Biochemist: The target is MLP-like protein 43 from Arabidopsis thaliana, with this sequence: AEASSLVGKLETEVEIKASAKKFHHMFTERPHHVSKATPDKIHGCELHEGDWGKVGSIVIWKYVHDGKLTVGKNKIEAVDPEKNLITFKVLEGDLMNEYKSFAFTLQVTPKQGESGSIAHWHLEYEKISEEVAHPETLLQFCVEISKEIDEHLLAEE

The starting design is a 90-residue minibinder: SNGSGSGGESRREREERRRKLQAIFKVMFELYSLAMKNGGRLTEERVEEFLKFLRENVPPELYEEMKRRLEADPSLETLFELSDLAQEFQ

In silico complex, binder last:
Amino acid sequence: AEASSLVGKLETEVEIKASAKKFHHMFTERPHHVSKATPDKIHGCELHEGDWGKVGSIVIWKYVHDGKLTVGKNKIEAVDPEKNLITFKVLEGDLMNEYKSFAFTLQVTPKQGESGSIAHWHLEYEKISEEVAHPETLLQFCVEISKEIDEHLLAEE
Amino acid sequence: SNGSGSGGESRREREERRRKLQAIFKVMFELYSLAMKNGGRLTEERVEEFLKFLRENVPPELYEEMKRRLEADPSLETLFELSDLAQEFQ
Repeated sequence: AEASSLVGKLETEVEIKASAKKFHHMFTERPHHVSKATPDKIHGCELHEGDWGKVGSIVIWKYVHDGKLTVGKNKIEAVDPEKNLITFKVLEGDLMNEYKSFAFTLQVTPKQGESGSIAHWHLEYEKISEEVAHPETLLQFCVEISKEIDEHLLAEE
Repeated sequence: SNGSGSGGESRREREERRRKLQAIFKVMFELYSLAMKNGGRLTEERVEEFLKFLRENVPPELYEEMKRRLEADPSLETLFELSDLAQEFQ
């Protein structure tokens, strides 16, 4: 009962103008360029082990959350180019002070019958205790970077 | 398939650059962790160890700039800047 109350999922959808493939590609093939789109939020992405976009590879995300500079060592847990999906599972970083497990999944789908796409974010996690808040500010962070990445991709055209 | 770089770079050169960058990033992650555990800053000992590593692993021009920044402010913010410099310079 208490363990089940600690397990959670938050999700949201963000309307974007970029194509689903192009938005997904930003996270799979060139995540080290995300900082150009969101310089005050994501400071960079470093390839720690493996290759960009390859399941099992390890990346370091450098970012600002809740006013603090931080890092997260993440494993690329899943990539599906056909579904424009990628999952980052957190291995190390400040989030692990509050969460026993944490994963970010992005999936991007084209809008039906019109241009543009929908970025679906979901965060799956287990809190270390009832005192830990659900990660709503981190979900909002995903929304905000999605809008900034979208604007950046449009400007590159 | 296995990481192909930009055109004009040989397979051997790409692998050396990749290895070098990954070695630098592995060291830097340890330093990010140490800084985060020490109030967002590196101790003098860690700065000296990192500078020794950098001298052997980055070109002299880059080393001198990284040294200047790190000695002025051995903070997590500076480490992020150094990581970006290493990635862009190479």

Structural biologist: All the structures and binding effects we discuss are computed predictions, not measurements.

Biochemist: In the first round, would changing the binder's Phe80 to Thr be a gain or a loss for binding?

Structural biologist: A large predicted loss. Phe80, in helix 4, rests against the target's His43, Lys62, Leu69 and Val71. With threonine, the binder has no reliable placement, probably because such a small, polar side chain cannot cover the surface that the ring does.

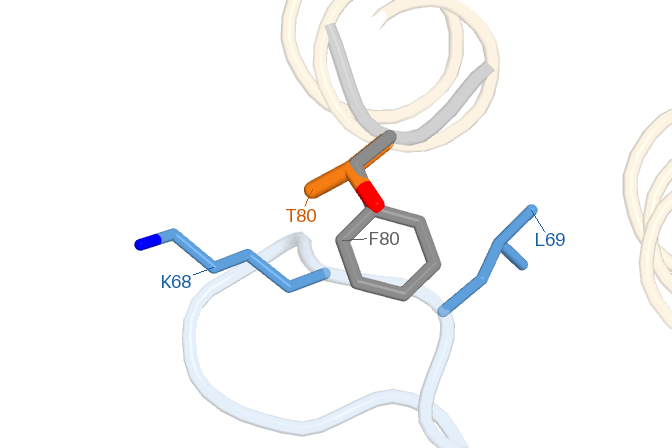
Phe80 to Thr near target Lys68 and Leu69, with the old binder laid onto the new pose, the old side chain gray, the new one orange and target residues blue. Dashes in these pictures mark polar contacts in a single prediction; the text goes by what most predictions agree on, which may be fewer bonds.

Biochemist: Suppose Phe80 goes to Arg instead. Would that be an upgrade?

Structural biologist: No, a predicted downgrade. The binder sits differently, with Arg80 forming a salt bridge to target Asp94 and a hydrogen bond to the backbone of target Leu69. These polar links apparently don't make up for the lost aromatic packing.

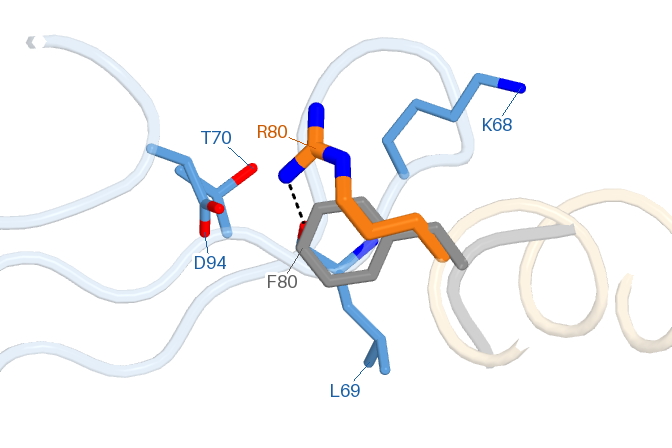
Phe80 to Arg near target Leu69 and Asp94, with the old binder laid onto the new pose.

Biochemist: Any binding penalty from combining Asn2 to Tyr, Met36 to Leu, Phe80 to Ser and Ser83 to Asp?

Structural biologist: Yes, a heavy predicted penalty, and no trustworthy pose. In the starting design, Asn2 has no stable partner, Met36 touches target Val71, and Ser83 hydrogen-bonds to target Glu46 and Lys62. Losing the Phe80 ring and putting an acid near that glutamate could both hurt, but their effects can't be separated.

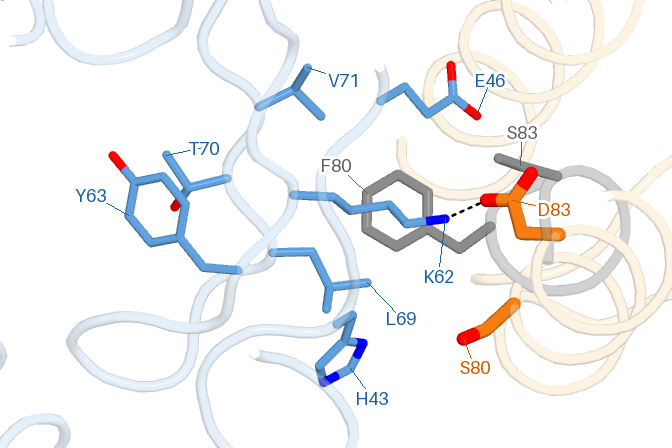
Phe80 to Ser and Ser83 to Asp, with target His43, Glu46, Lys62, Leu69 and Val71.

Biochemist: Is it a gain or a loss with Gly3 to Ser, Arg18 to Lys, Phe25 to Gln and Phe80 to Arg?

Structural biologist: A large computed loss, with the binder's position left uncertain. Gly3 starts without a lasting contact. In helix 1, Arg18 pairs with target Asp51 and bonds to the backbone of target Gly50, while Phe25 lies against target Glu46. Removing aromatic rings from both contacting helices may leave too little packing.

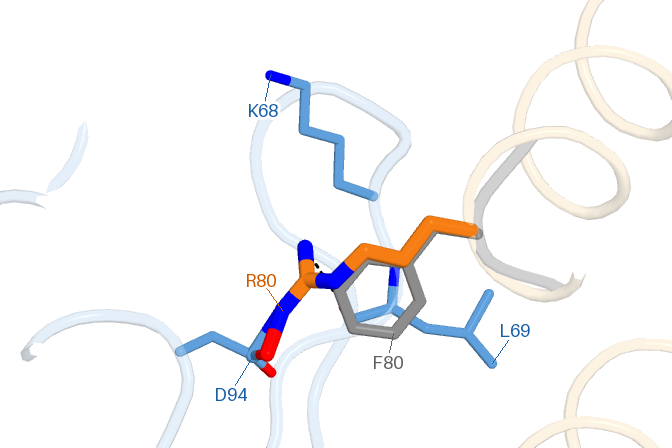
Phe80 to Arg beside target Lys68, Leu69 and Asp94, with the old binder superimposed on the new pose.

Biochemist: Would Arg18 to Lys, Phe80 to Arg, Asp84 to Glu and Gln87 to Ile make an upgrade?

Structural biologist: No, a steep predicted downgrade. The binder shifts, and Arg80 again reaches target Asp94. The acid at 84 trades target Lys62 for Lys68, and position 87 moves from grazing target His32 and Cys45 to meeting Gly67. Position 18 loses target Asp51 and only brushes Asp40. New salt bridges can evidently accompany a poorer fit.

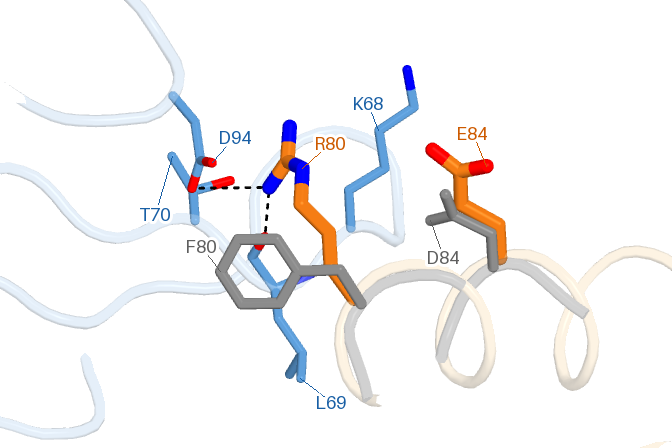
Phe80 to Arg and Asp84 to Glu near target Lys68, Leu69 and Asp94, with the old binder laid onto the new pose.

Biochemist: Is there a penalty for Phe25 to Asn, Met36 to Tyr, Leu76 to Arg and Gln87 to His?

Structural biologist: Yes, a penalty is predicted. Asn25 bonds to the backbone of target Leu47, Tyr36 bonds to target Asn97, and Arg76 gives up target Leu69 for a salt bridge with Asp94. His87 meets target Glu46, but that glutamate loses binder Tyr32 and has binder Asp84's negative charge nearby. This disturbance may outweigh the added bonds.

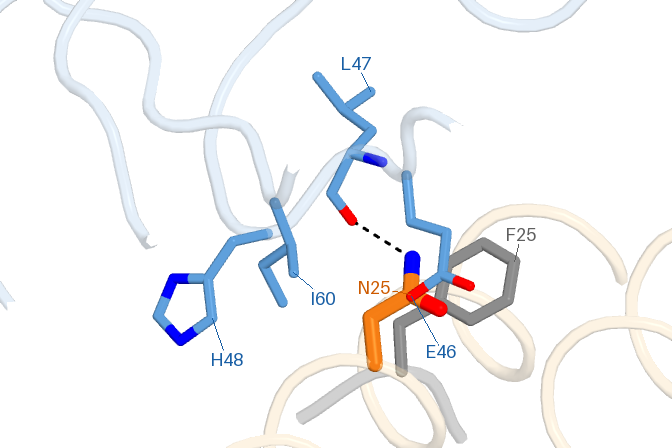
Phe25 to Asn, with target Glu46, Leu47, His48 and Ile60.

Biochemist: Would binding gain or lose from Asn2 to Ser, Leu76 to Glu, Phe80 to Arg and Gln87 to Leu?

Structural biologist: It's expected to lose. Ser2 has no regular partner, Glu76 drops the hydrophobic contact with target Leu69, and Leu87 only skims the target. In an altered pose, Arg80 pairs with target Asp94 but also approaches target Lys68, whose positive charge probably repels it.

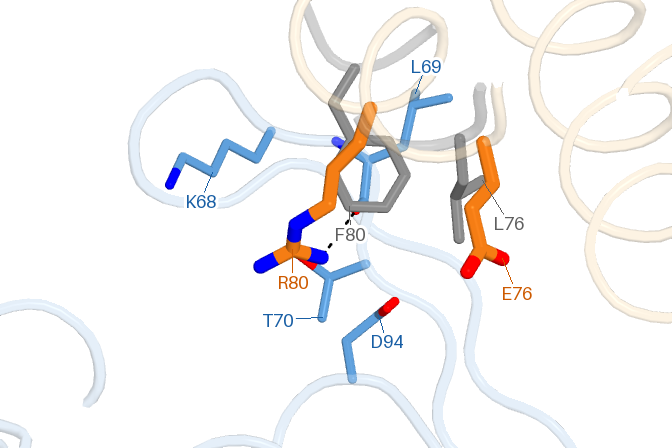
Phe80 to Arg and Leu76 to Glu near target Lys68, Leu69 and Asp94, with the old binder overlaid on the new pose.

Biochemist: Suppose the round combines Arg18 to Lys, Phe25 to Asn, Phe80 to Arg and Asp84 to Glu. An upgrade?

Structural biologist: No, a severe modelled downgrade, with no dependable arrangement to inspect. The mutations at 18 and 84 preserve charge, whereas those at 25 and 80 remove rings that lie against the target. I suspect the rings, though this round can't establish that.

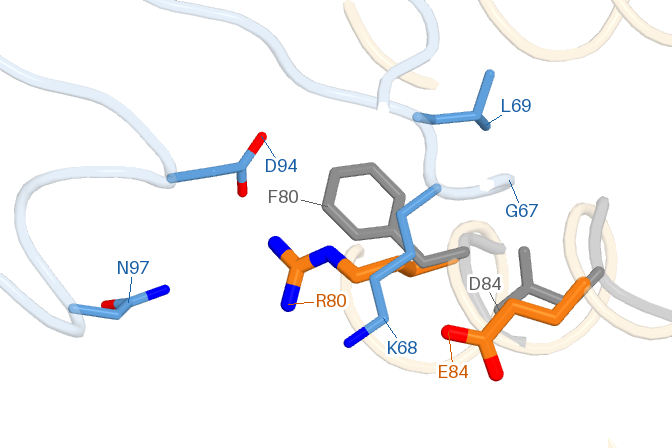
Phe80 to Arg and Asp84 to Glu near target Lys68, Leu69 and Asp94, with the old binder superimposed on the new pose.

Biochemist: Any penalty from Lys26 to Tyr alone?

Structural biologist: Yes, predicted binding weakens. Either side chain at this helix 1 position leans on target His48, so the ring adds no new partner. Meanwhile, binder Gln22 loses its bond to the backbone of target Gly50, and Phe80 loses target His43. The bulkier residue may nudge the helices out of place.

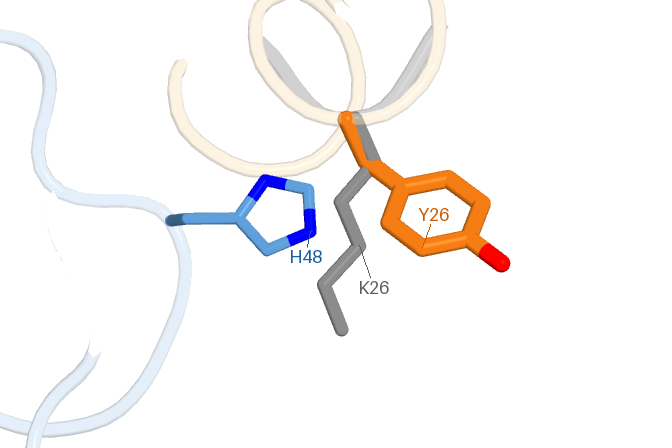
Lys26 to Tyr beside target His48.

Biochemist: Do Gly3 to Ser, Tyr32 to Leu, Phe80 to Arg and Ser83 to Phe add up to a gain or a loss?

Structural biologist: A large predicted loss, and the binder can't be placed with confidence. Its Tyr32 and Ser83 both offer hydroxyls to target Glu46, which leucine and phenylalanine cannot do. That could leave a charge poorly satisfied, on top of losing Phe80.

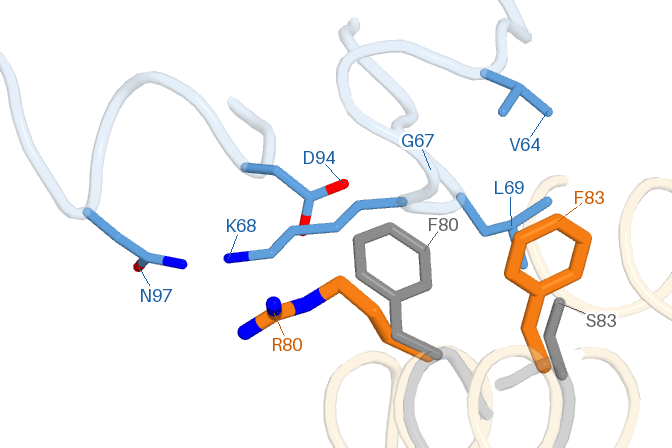
Phe80 to Arg and Ser83 to Phe near target Val64, Leu69 and Asp94, with the old binder laid onto the new pose.

Biochemist: Would Tyr32 to Glu by itself be an upgrade?

Structural biologist: No, a major predicted downgrade, so the starting design is still the best design so far. Tyr32, in helix 1, hydrogen-bonds to target Glu46 and lies against Lys62 and Val71. Glutamate loses that bond and forms a salt bridge with target Lys62, while binder Asp84 loses its own. The new acid seems merely to take over an existing partner.

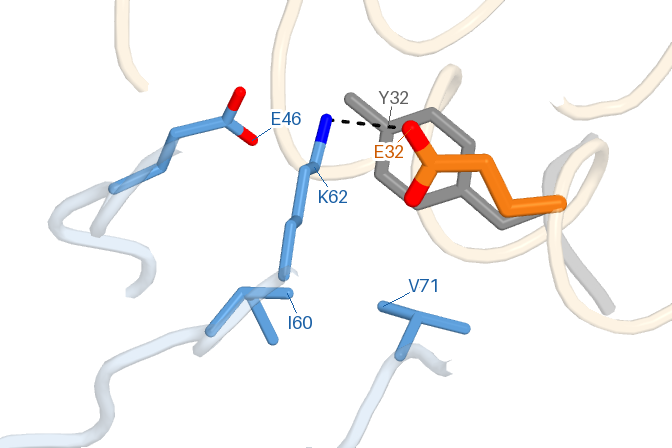
Tyr32 to Glu, with target Glu46, Ile60, Lys62 and Val71.

Biochemist: Does Phe29 to Tyr carry a binding penalty?

Structural biologist: None; it's a predicted bonus, and this becomes the best design so far. Phe29, in helix 1, sits against target Ile60, Val71, Lys73 and Glu92. Tyrosine keeps a ring there, touching target His48, Ile60 and Lys73, and hydrogen-bonds to Glu92. Its hydroxyl plausibly suits a hydrophobic patch with a charged rim. Binder Gln87 also gains a bond to the backbone of target Cys45.

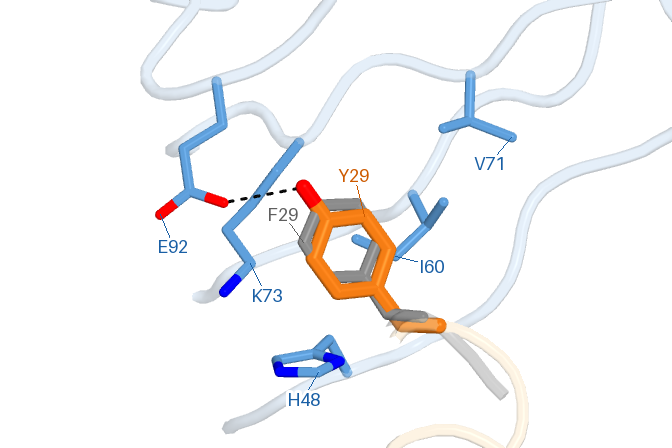
Phe29 to Tyr, with target His48, Ile60, Val71, Lys73 and Glu92.

Biochemist: With Tyr29 carried forward, is Gln87 to Asn a gain or a loss?

Structural biologist: A computed loss. This helix 4 residue still touches target His32 but no longer bonds to the backbone of Cys45, presumably because asparagine is one carbon shorter. Binder Glu77 also loses target Leu69. New hydrogen bonds from binder Asn2 to target His25 and Glu29 don't appear to compensate.

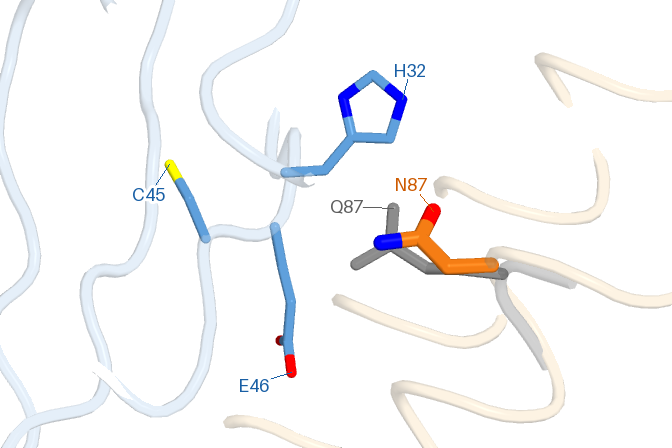
Gln87 to Asn, with target His32, Cys45 and Glu46.

Biochemist: Suppose we take Gly5 to Ser, Gly7 to Ser, Met36 to Asn and Arg41 to Glu. Is that an upgrade?

Structural biologist: No, a predicted downgrade. Loop positions 5, 7 and 41 have no persistent target contact before or after. Met36 touches target Thr70 in the best design so far, whereas Asn36 finds no steady partner. Binder Gln22 switches its backbone partner from target Gly50 to His48, and Gln87 loses its bond to target Cys45. No single mutation can be blamed.

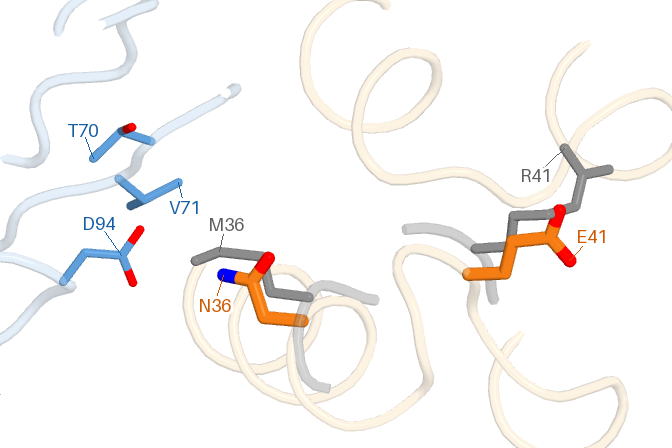
Met36 to Asn and Arg41 to Glu, with target Thr70, Val71 and Asp94.

Biochemist: Any penalty from Arg18 to Lys on its own?

Structural biologist: None; the prediction is a bonus, and Lys18 joins Tyr29 in the best design so far. Both arginine and lysine form a salt bridge with target Asp51, so the contacts don't explain the improvement. The earlier losing combinations with Lys18 all included Phe80 to Arg, a reminder that a group's result says little about each member.

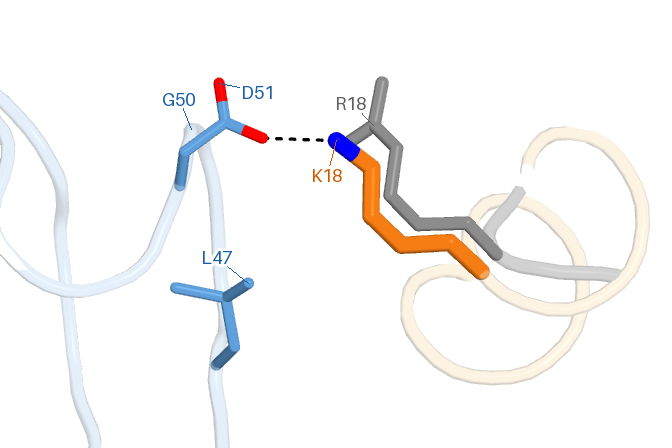
Arg18 to Lys, with target Leu47, Gly50 and Asp51.

Biochemist: Would Gly7 to Ser, Met36 to Asn, Ser83 to Gly and Asp84 to Asn be a gain or a loss?

Structural biologist: A predicted gain, and all four are kept. Ser7 has no stable partner. Where Met36 only grazes the target, Asn36 hydrogen-bonds to target Asp94. Gly83 gives up serine's bonds to target Glu46 and Lys62, while binder Tyr32 gains one to that lysine. Asn84 replaces a salt bridge with hydrogen bonds to target Lys62 and the backbone of His43.

An amide can donate a hydrogen bond to a backbone carbonyl, as aspartate can't, and it brings no negative charge near target Glu46. That may help, but the credit belongs to the group, and Asn36 also appears in a losing round.

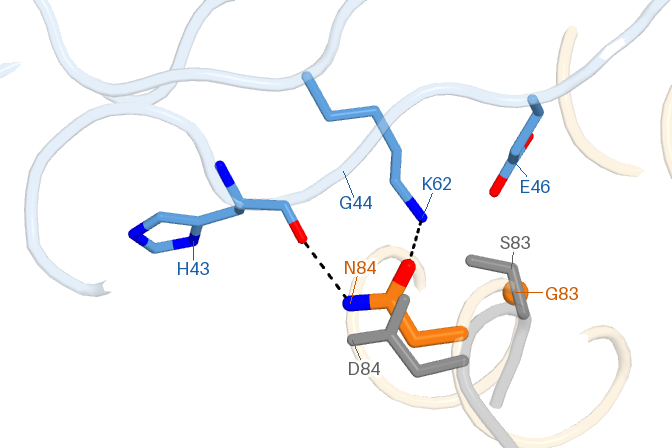
Asp84 to Asn and Ser83 to Gly, with target His43, Gly44, Glu46 and Lys62.

Biochemist: Suppose that design then takes Asn84 to Glu. Would that be an upgrade?

Structural biologist: No, the prediction is more of a wash, so Asn84 stays. Glutamate exchanges the amide's hydrogen bonds for a salt bridge with target Lys62, and binder Glu88 gains one with target Lys36. But Glu84 also sits near the like charge of target Glu46, so the benefits and costs may cancel.

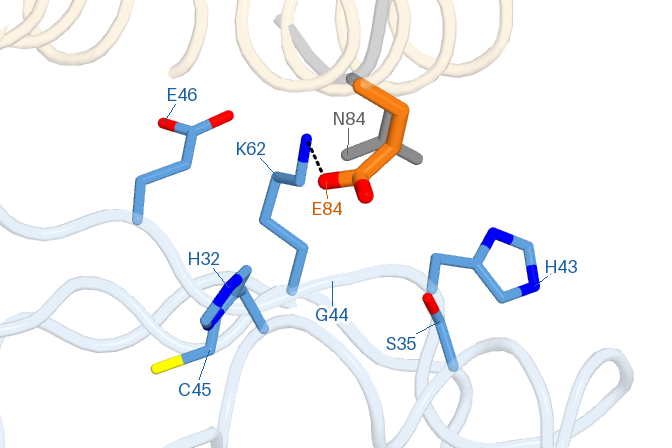
Asn84 to Glu, with target His43, Glu46 and Lys62.

Biochemist: Which design comes out best overall?

Structural biologist: The one with Gly7 to Ser, Arg18 to Lys, Phe29 to Tyr, Met36 to Asn, Ser83 to Gly and Asp84 to Asn. It is predicted to bind far better than the start, and its interface is modelled with confidence.

Its sequence is: SNGSGSSGESRREREERKRKLQAIFKVMYELYSLANKNGGRLTEERVEEFLKFLRENVPPELYEEMKRRLEADPSLETLFELGNLAQEFQ

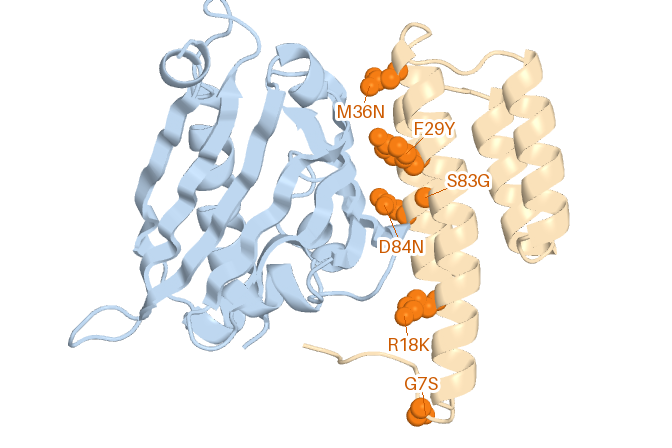
The whole final complex, with the target pale blue, the binder pale orange and side chains that differ from the start as orange spheres.

Biochemist: So what does this target want from a binder?

Structural biologist: The predictions favor aromatic side chains on helices 1 and 4 lying across the target's strands. They favor Phe80 against target Lys62 and Leu69, Tyr32 bonding to target Glu46 and Lys62, and Tyr29 covering target Ile60 while reaching Glu92. Binder Phe25 and Leu76 add packing, though they are only ever changed alongside other residues.

Around that core, they favor polar side chains of suitable reach: Lys18 for target Asp51, Gln22 and Lys26 along target His48 to Gly50, and Gln87 for the backbone of target Cys45. Asn36, Gly83 and Asn84 are favored as part of a group, and glutamate does about as well at 84.

They disfavor threonine or arginine at 80, glutamate at 32, tyrosine at 26 and a shorter amide at 87. Above all, they argue against giving up a well-seated aromatic ring in exchange for a new salt bridge.